# Fitting a minibinder to a Chloropicon histidine kinase

Target, from a Chloropicon signal transduction histidine kinase: MDDEEFVKQLLEEFDKEFWEAMEKIRVGLKTGELEETKIAAHSIKGSAAVFGATDLSEAAKVLEHALKNGETECQDDLTKMADKIESCFKSVDRESLASVMM

Starting minibinder, 91 residues: MSRRERILRLMREYLDRGEVRPFNRGFREGRVTGLIMYDREVGFLTLARWERGRLSVEKIDTEDMSDEEILRLVEEFLEEAERIAEELDRQ

Co-folded model of the target and the binder:
């Protein structure tokens, strides 16, 4: 049993789940399906917080908060929030995350 | 006190304190490695285990769950990890 392989597989699952949630966010913003978009942002916030990806978690919280409060009148603002989430994810230091796990 | 009983006690104490920081607990049960992650603020419970080169991950939305329901899920997960570890030891 290799704890390094366990951590690696968990991070790969996190990556997969992130892109699935990100797709739901992008689609939901285009279709107006805001409840599903909010749920996806909420999921990213939680996963990122657990893995210590603080900037990513905060970016997801900003979108979730806007959706909870009905601050949805400017589509360009919502799209910028989604872009920030993706940008933060791409900036996550995977070696630091692996060392925080377990 | 067994590992399962100790982890459940620690998680109950975490839940009773109302702490907002995540509860993260790794464990090893024979050839099974497991991880329990719960973020109360987000409302998601993640139950991950690794055995025989396979990853099993269950992510559970706990928004509509009581603390006792959450603890029962963790107990069932720990019991399953023990069962699998015993099976692996017999092989």
């Amino acid at each position: 049993m290799d704890d390094e392989e366990f951590v690696k597989q968990l991070l790969e699952e996190f990556d997969k789940e992130f892109w699935e949630a990100m797709e739901k966010i992008r689609v939901g913003l285009k279709t107006g399906e805001l409840e599903e978009t909010k749920i996806a942002a909420h999921s990213i916030k939680g996963s990122a917080a657990v893995f210590g990806a603080t900037d990513l978690s905060e970016a997801a919280k900003v979108l979730e908060h806007a959706l909870k409060n009905g601050e949805t009148e400017c589509q360009d603002d919502l799209t910028k929030m989604a872009d920030k989430i993706e940008s933060c994810f791409k900036s996550v230091d995977r070696e630091s995350l692996a060392s925080v796990m377990m | 006190m067994s590992r399962r009983e100790r982890i459940l006690r620690l998680m109950r104490e975490y839940l009773d304190r109302g702490e907002v920081r995540p509860f993260n607990r790794g464990f090893r049960e024979g050839r099974v490695t497991g991880l329990i992650m719960y973020d109360r603020e987000v409302g998601f419970l993640t139950l991950a285990r690794w055995e025989r080169g396979r990853l099993s991950v269950e992510k559970i939305d706990t928004e509509d769950m009581s603390d006792e329901e959450i603890l029962r899920l963790v107990e069932e997960f720990l019991e399953e990890a023990e069962r699998i570890a015993e099976e692996l030891d017999r092989q």

The binder lays its β-strands across a largely helical site. On one side, the target offers F6 and L10, flanked by acidic D3 and E17. On the other, its helix from H42 to F51 presents small residues followed by hydrophobic ones. All structures and binding effects here are computed predictions, not laboratory measurements.

Each step mutates the baseline, the best binder so far.

## The strands and the helices behind them

Step 1 makes G26->I + R49->V + E51->Y + K59->R. Binder K59 forms a salt bridge with target E17 and hydrogen bonds with S43 and S47. R49 grazes target F6, and the other two lack steady contacts. With these mutations in place, the binder is predicted to roughly match the baseline, which stays. R59 keeps the salt bridge without the serine hydrogen bonds, suggesting those are dispensable.

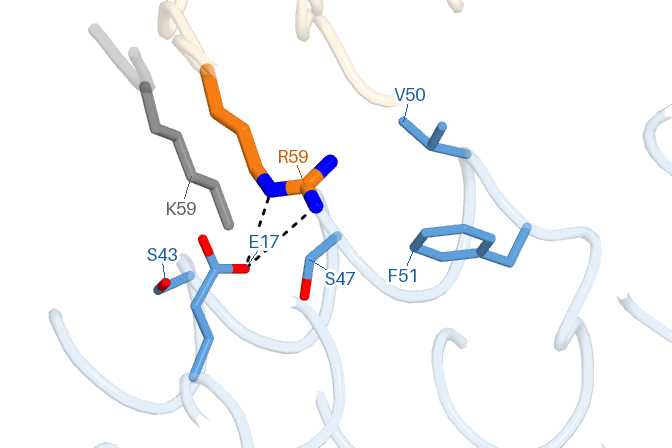
K59->R, with the old side chain gray, the new one orange, and target E17, S43, S47, V50 and F51 blue. Only one of the repeated predictions is pictured each time, with dashes for its possible hydrogen bonds; the discussion ignores those that don't recur across predictions.

Step 2 tries G26->V + M37->D + F44->S + W50->I. Binder G26 has no steady partner, but M37 rests on target V50 and F51, F44 on target H42, and W50 on target M1, E5, F6 and Q9. The computed verdict is strongly detrimental. No reliable bound arrangement emerges, plausibly because three large hydrophobic side chains shrink or turn polar together.

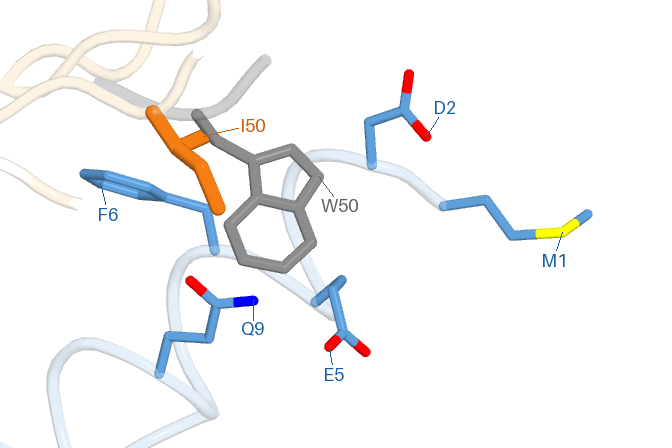
W50->I beside target M1, E5, F6 and Q9.

Step 3, R72->E, reverses a charge on the binder's second helix, out of contact with the target. Compared with the baseline, predicted affinity hardly changes. E72 finds no partner either, and is not kept.

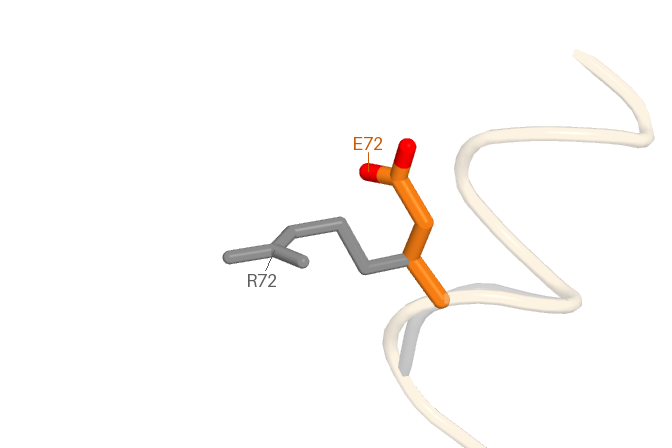
R72->E, with the old binder laid onto the new pose and no target residue nearby.

Step 4, R17->N, alters a noncontacting residue on the binder's first helix. This sequence is modelled to bind about as tightly, probably because N17 also lies outside the interface. The baseline stands.

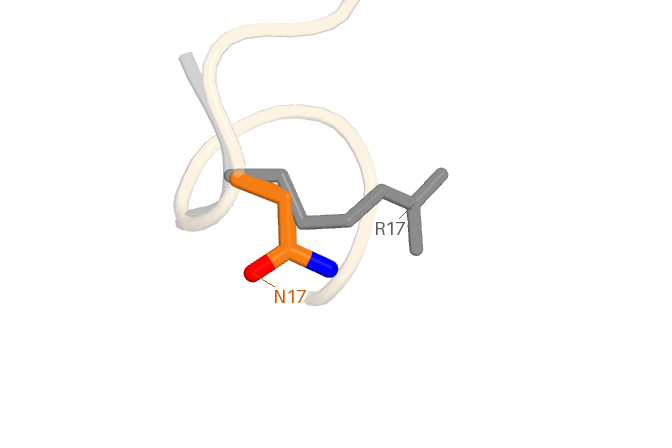
R17->N, with the old binder laid onto the new pose and no target residue in range.

## Facing target H42 and F6

Step 5 combines F27->D + V42->I + F44->E + E51->D. Binder V42 lies against target H42, K45 and G46, its backbone hydrogen-bonding to that histidine, which F44 also touches. Binder F27 and E51 lack steady contacts. Together, the mutations severely compromise predicted affinity. The complex cannot be placed confidently; replacing two aromatic rings with acids may disturb the interface or the fold.

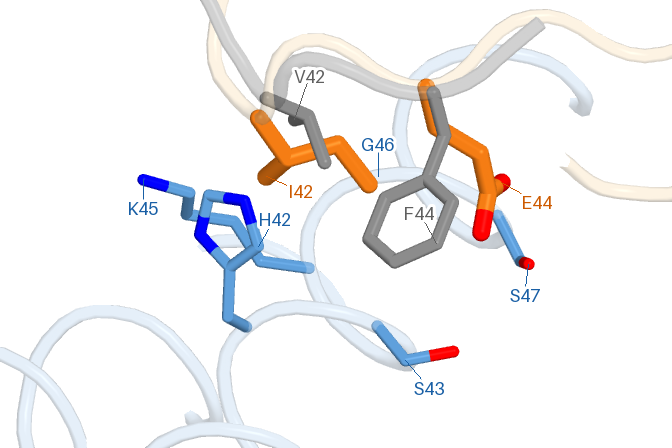
V42->I + F44->E, laid onto the earlier pose, near target H42, K45 and G46.

Step 6 makes A48->V + K59->L, changing an alanine against target F6 and the lysine paired with target E17. With both in place, the modelled binder appears level with the baseline and is set aside. V48 additionally reaches target L10, while L59 touches target S47 but loses the polar bonds. A gain may offset a loss, or neither may matter much.

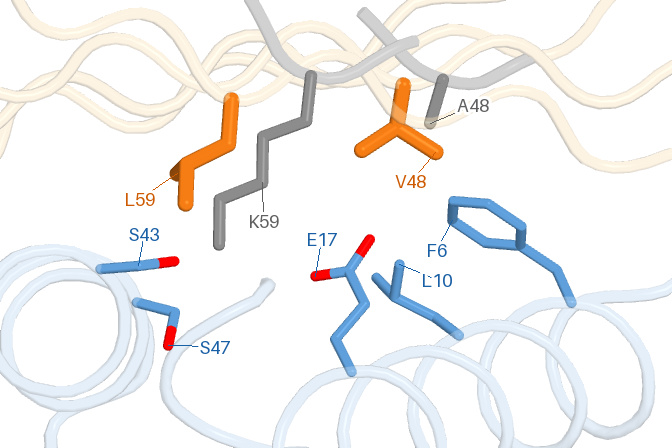
A48->V + K59->L with target F6, L10, E17 and S47.

Step 7 tries N24->S + T33->L + E51->A + L88->A. Of these, only T33, against target F6, and N24, brushing target V50, meet the site. The predicted effect is negligible, so none is kept. L33 adds target D3 and binder L55 reaches target E13: extra contacts need not bring a benefit.

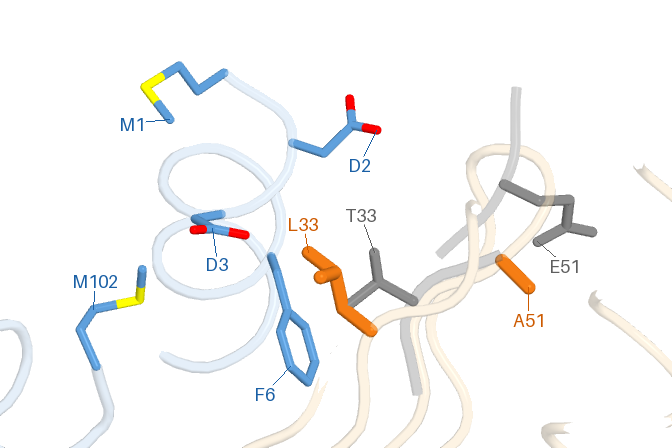
T33->L + E51->A with target M1, D3 and F6.

Step 8 tests F44->R alone, replacing the ring against target H42. Relative to the baseline, the binder shows a large loss of predicted affinity and has no dependable pose. A flexible, charged side chain seems a poor substitute for a flat hydrophobic one here.

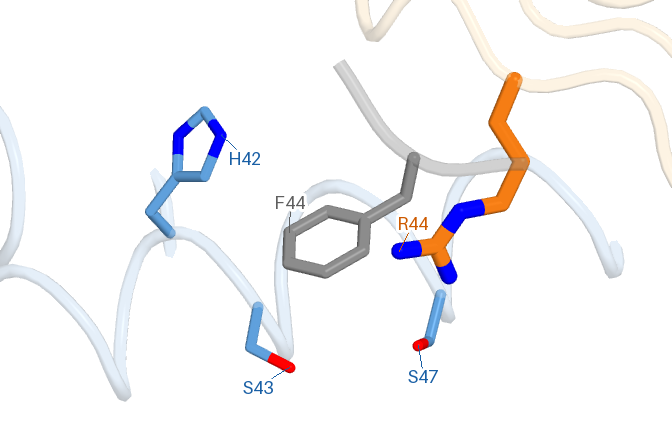
F44->R beside target H42, S43 and S47.

Step 9 pairs L35->V + F44->W, at residues touching target F6 and H42 respectively. The sequence is predicted to bind far more tightly and becomes the baseline. V35 still meets target F6, while W44 spreads over target S43, G46, S47 and V50. Binder N24 gains a hydrogen bond to target V100's backbone, and binder M37 and L55 reach target M101 and E13 respectively. Glycine and serines probably leave room on the helix for the broad indole ring, though the two mutations' effects cannot be separated.

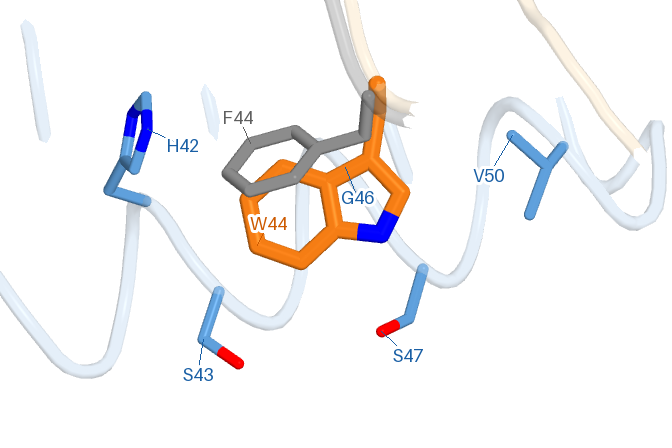
F44->W, with the old binder laid onto the new pose, near target S43, G46, S47 and V50.

## Around target A49, V50 and F51

Step 10, P22->I, replaces a proline resting on target V50. The mutation improves predicted affinity and joins the baseline. I22 only skims target A49, V50 and G52, so contacts do not explain the gain. Isoleucine may simply suit a strand better than proline, which lacks a backbone NH.

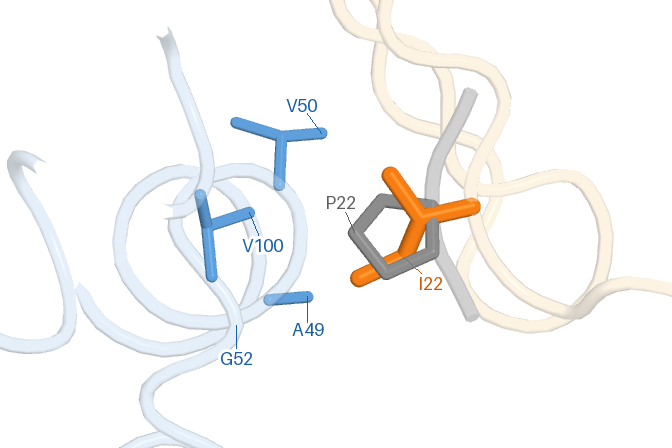
P22->I near target A49, V50 and G52.

Step 11 makes T33->N + M37->Q. Binder T33 touches target F6, and M37 nestles against target V50, F51 and M101. With this pair, the binder is expected to fall far short of the baseline. N33 adds a hydrogen bond to target D3, but Q37 retains only target V50, and packing elsewhere on target A49, L10 and E13 disappears. A polar amide probably suits methionine's greasy surroundings poorly.

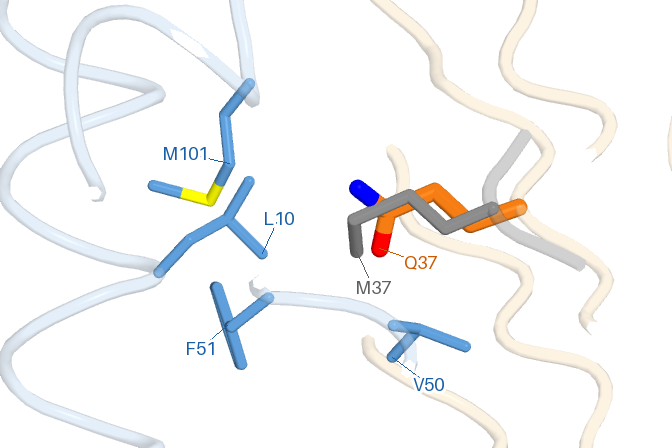
M37->Q with target V50, F51 and M101.

Step 12, D39->S, shortens a side chain lying against target A49. The computed verdict is inconsequential, and the aspartate stays. S39 lightly brushes target A49 and V50, suggesting the charge contributes little.

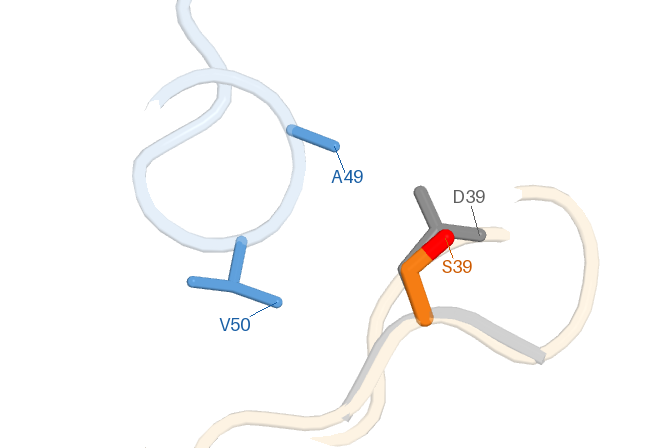
D39->S beside target A49 and V50.

## The target's N-terminus and neighboring helix

Step 13 combines T33->N + V35->A + W44->F + W50->Y. Binder T33, V35 and W50 share target F6, W50 also meets target E5 and Q9, and W44 covers the patch around target G46. Against the baseline, predicted affinity drops sharply. N33, A35 and Y50 keep those partners, but F44 touches only target H42 and G46, and binder M37 loses target F51 and M101. Reduced bulk at position 44 or 35 may be responsible.

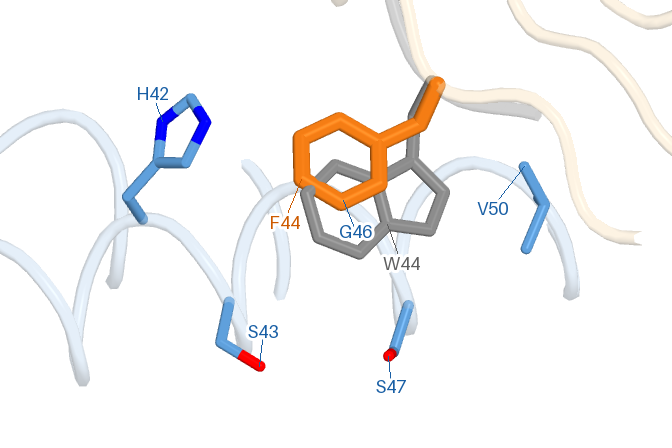
W44->F with target H42, S43, G46, S47 and V50.

Step 14 combines I22->M + G26->L + T33->N + W50->Y. Binder I22 skims the area around target V50, G26 has no steady partner, T33 touches target F6, and W50 covers target E5, F6 and Q9. The sequence is modelled to bind more tightly, and all four mutations enter the baseline.

L26 now reaches target D3, F6, V7 and M102, and M22 settles on target V50 and G52. N33 and Y50 both meet target M1 and F6, with N33 hydrogen-bonding to M1's backbone. Binder V35 adds target L10 and W44 adds target H42, while binder A48 and L55 lose some packing. Filling the space left by glycine is an attractive explanation, but no mutation is isolated. Since T33->N + W50->Y also appear in step 13, they seem less likely to explain that loss.

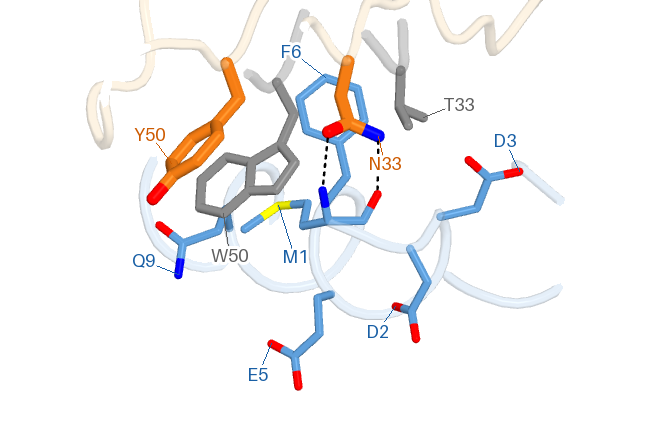
T33->N + W50->Y with target M1, D3, E5, F6 and Q9.

Step 15 tries R21->F + Y38->R + A48->R + Y50->K. Binder Y50 lies against target M1 and F6. The others make glancing contacts: R21 with target A49 and T54, Y38 with target V50, and A48 with target F6 and L10. Introducing the set greatly weakens predicted affinity. No trustworthy pose remains, perhaps because positive charges crowd the hydrophobic surface around target F6.

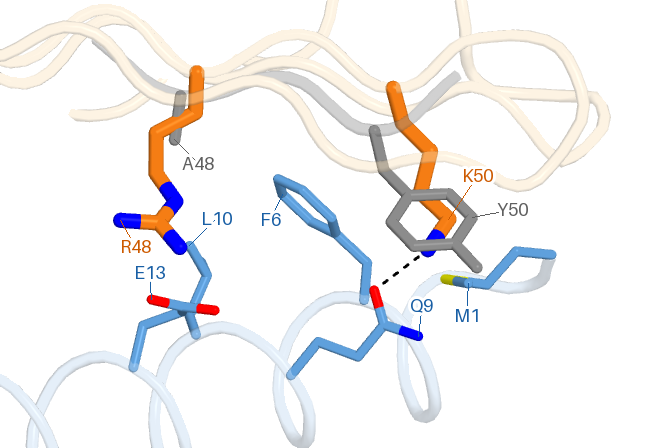
A48->R + Y50->K near target M1, F6, L10 and E13.

## Across the binder's central strands

Step 16 revisits D39->S on the current baseline, where the aspartate still rests on target A49. With serine in place, predicted binding is about equal, and the baseline is retained. S39 again just grazes target A49 and V50, consistent with a tolerant position.

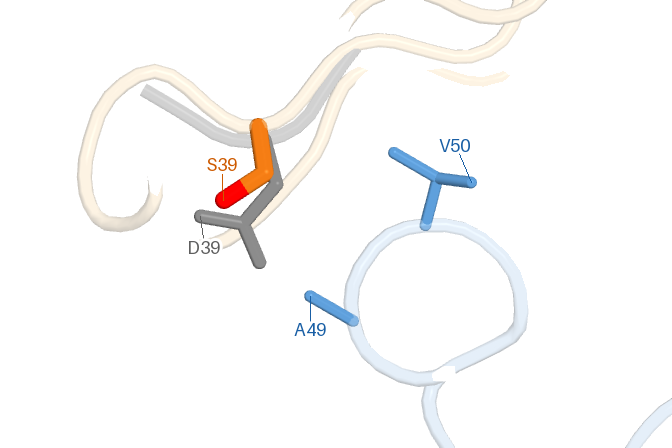
D39->S next to target A49 and V50.

Step 17 restores two starting residues with V35->L + W44->F. Binder V35 contacts target F6 and L10, and W44 spans target H42, S43, G46 and V50. The predicted effect is heavily detrimental. L35 loses target L10, F44 keeps only target H42 and G46, and binder M22 and L26 shed contacts too. This mirrors step 9, supporting valine and tryptophan as a pair without showing which matters more.

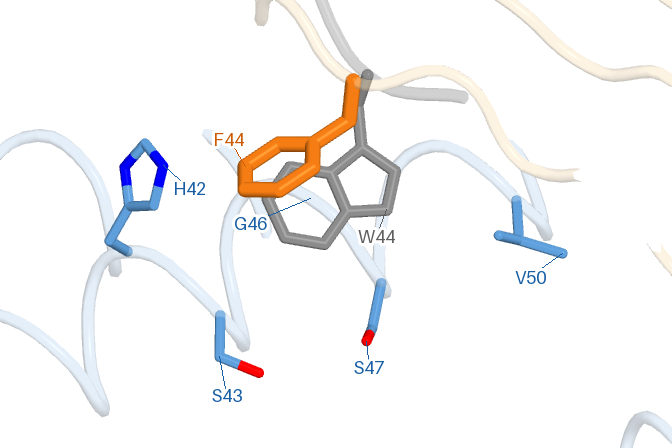
W44->F beside target H42, S43, G46 and V50.

Step 18 makes N33->S + M37->Q. Binder N33 hydrogen-bonds to target M1 and touches target F6, while M37 meets target V50, F51 and M101. Compared with the baseline, the variant loses much predicted affinity. S33 keeps only target F6, and Q37 only target V50. The echo of step 11 points toward glutamine's polarity, although position 33 changes both times.

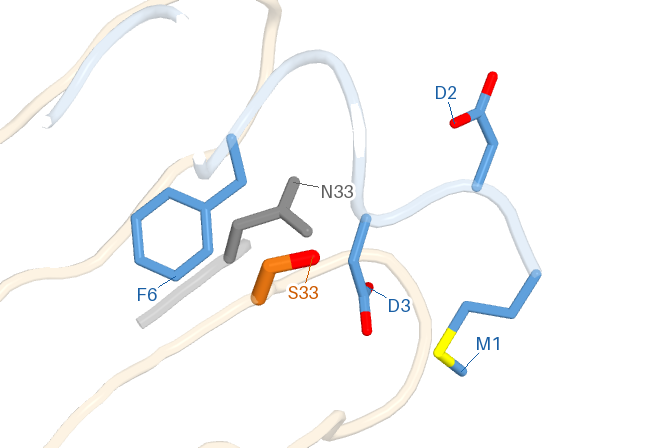
N33->S near target M1, D3 and F6.

## What this target wants

The best design overall comes from step 14 and carries P22->M + G26->L + T33->N + L35->V + F44->W + W50->Y. It is predicted to bind far better than the start, with a confidently modelled interface.

Its sequence: MSRRERILRLMREYLDRGEVRMFNRLFREGRVNGVIMYDREVGWLTLARYERGRLSVEKIDTEDMSDEEILRLVEEFLEEAERIAEELDRQ

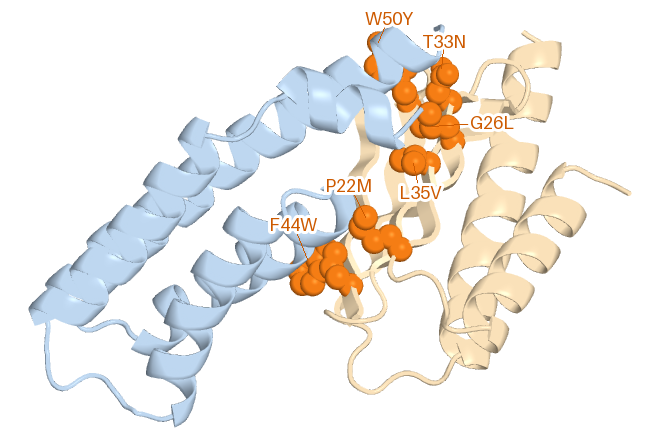
The final complex, with the target pale blue, the binder pale orange and side chains that differ from the start as orange spheres.

The predictions favor hydrophobic coverage of both halves of the site. Over target G46, V50 and F51, that means a broad tryptophan at binder position 44 and flexible nonpolar methionines at 37 and 22. Around target F6, they favor compact valine at 35, as tryptophan's companion, and the combination of leucine at 26, hydrogen-bonding asparagine at 33 and an aromatic ring at 50. Binder R28 and K59 supply salt bridges to target D3 and E17, and binder D61 hydrogen-bonds to target H42, though none is shown to be essential.

Binder positions 17, 39 and 72 appear indifferent to the substitutions tried. The predictions argue against proline at 22, polar residues at 37, small or charged residues at 44, and combinations that put positive charge at 48 and 50.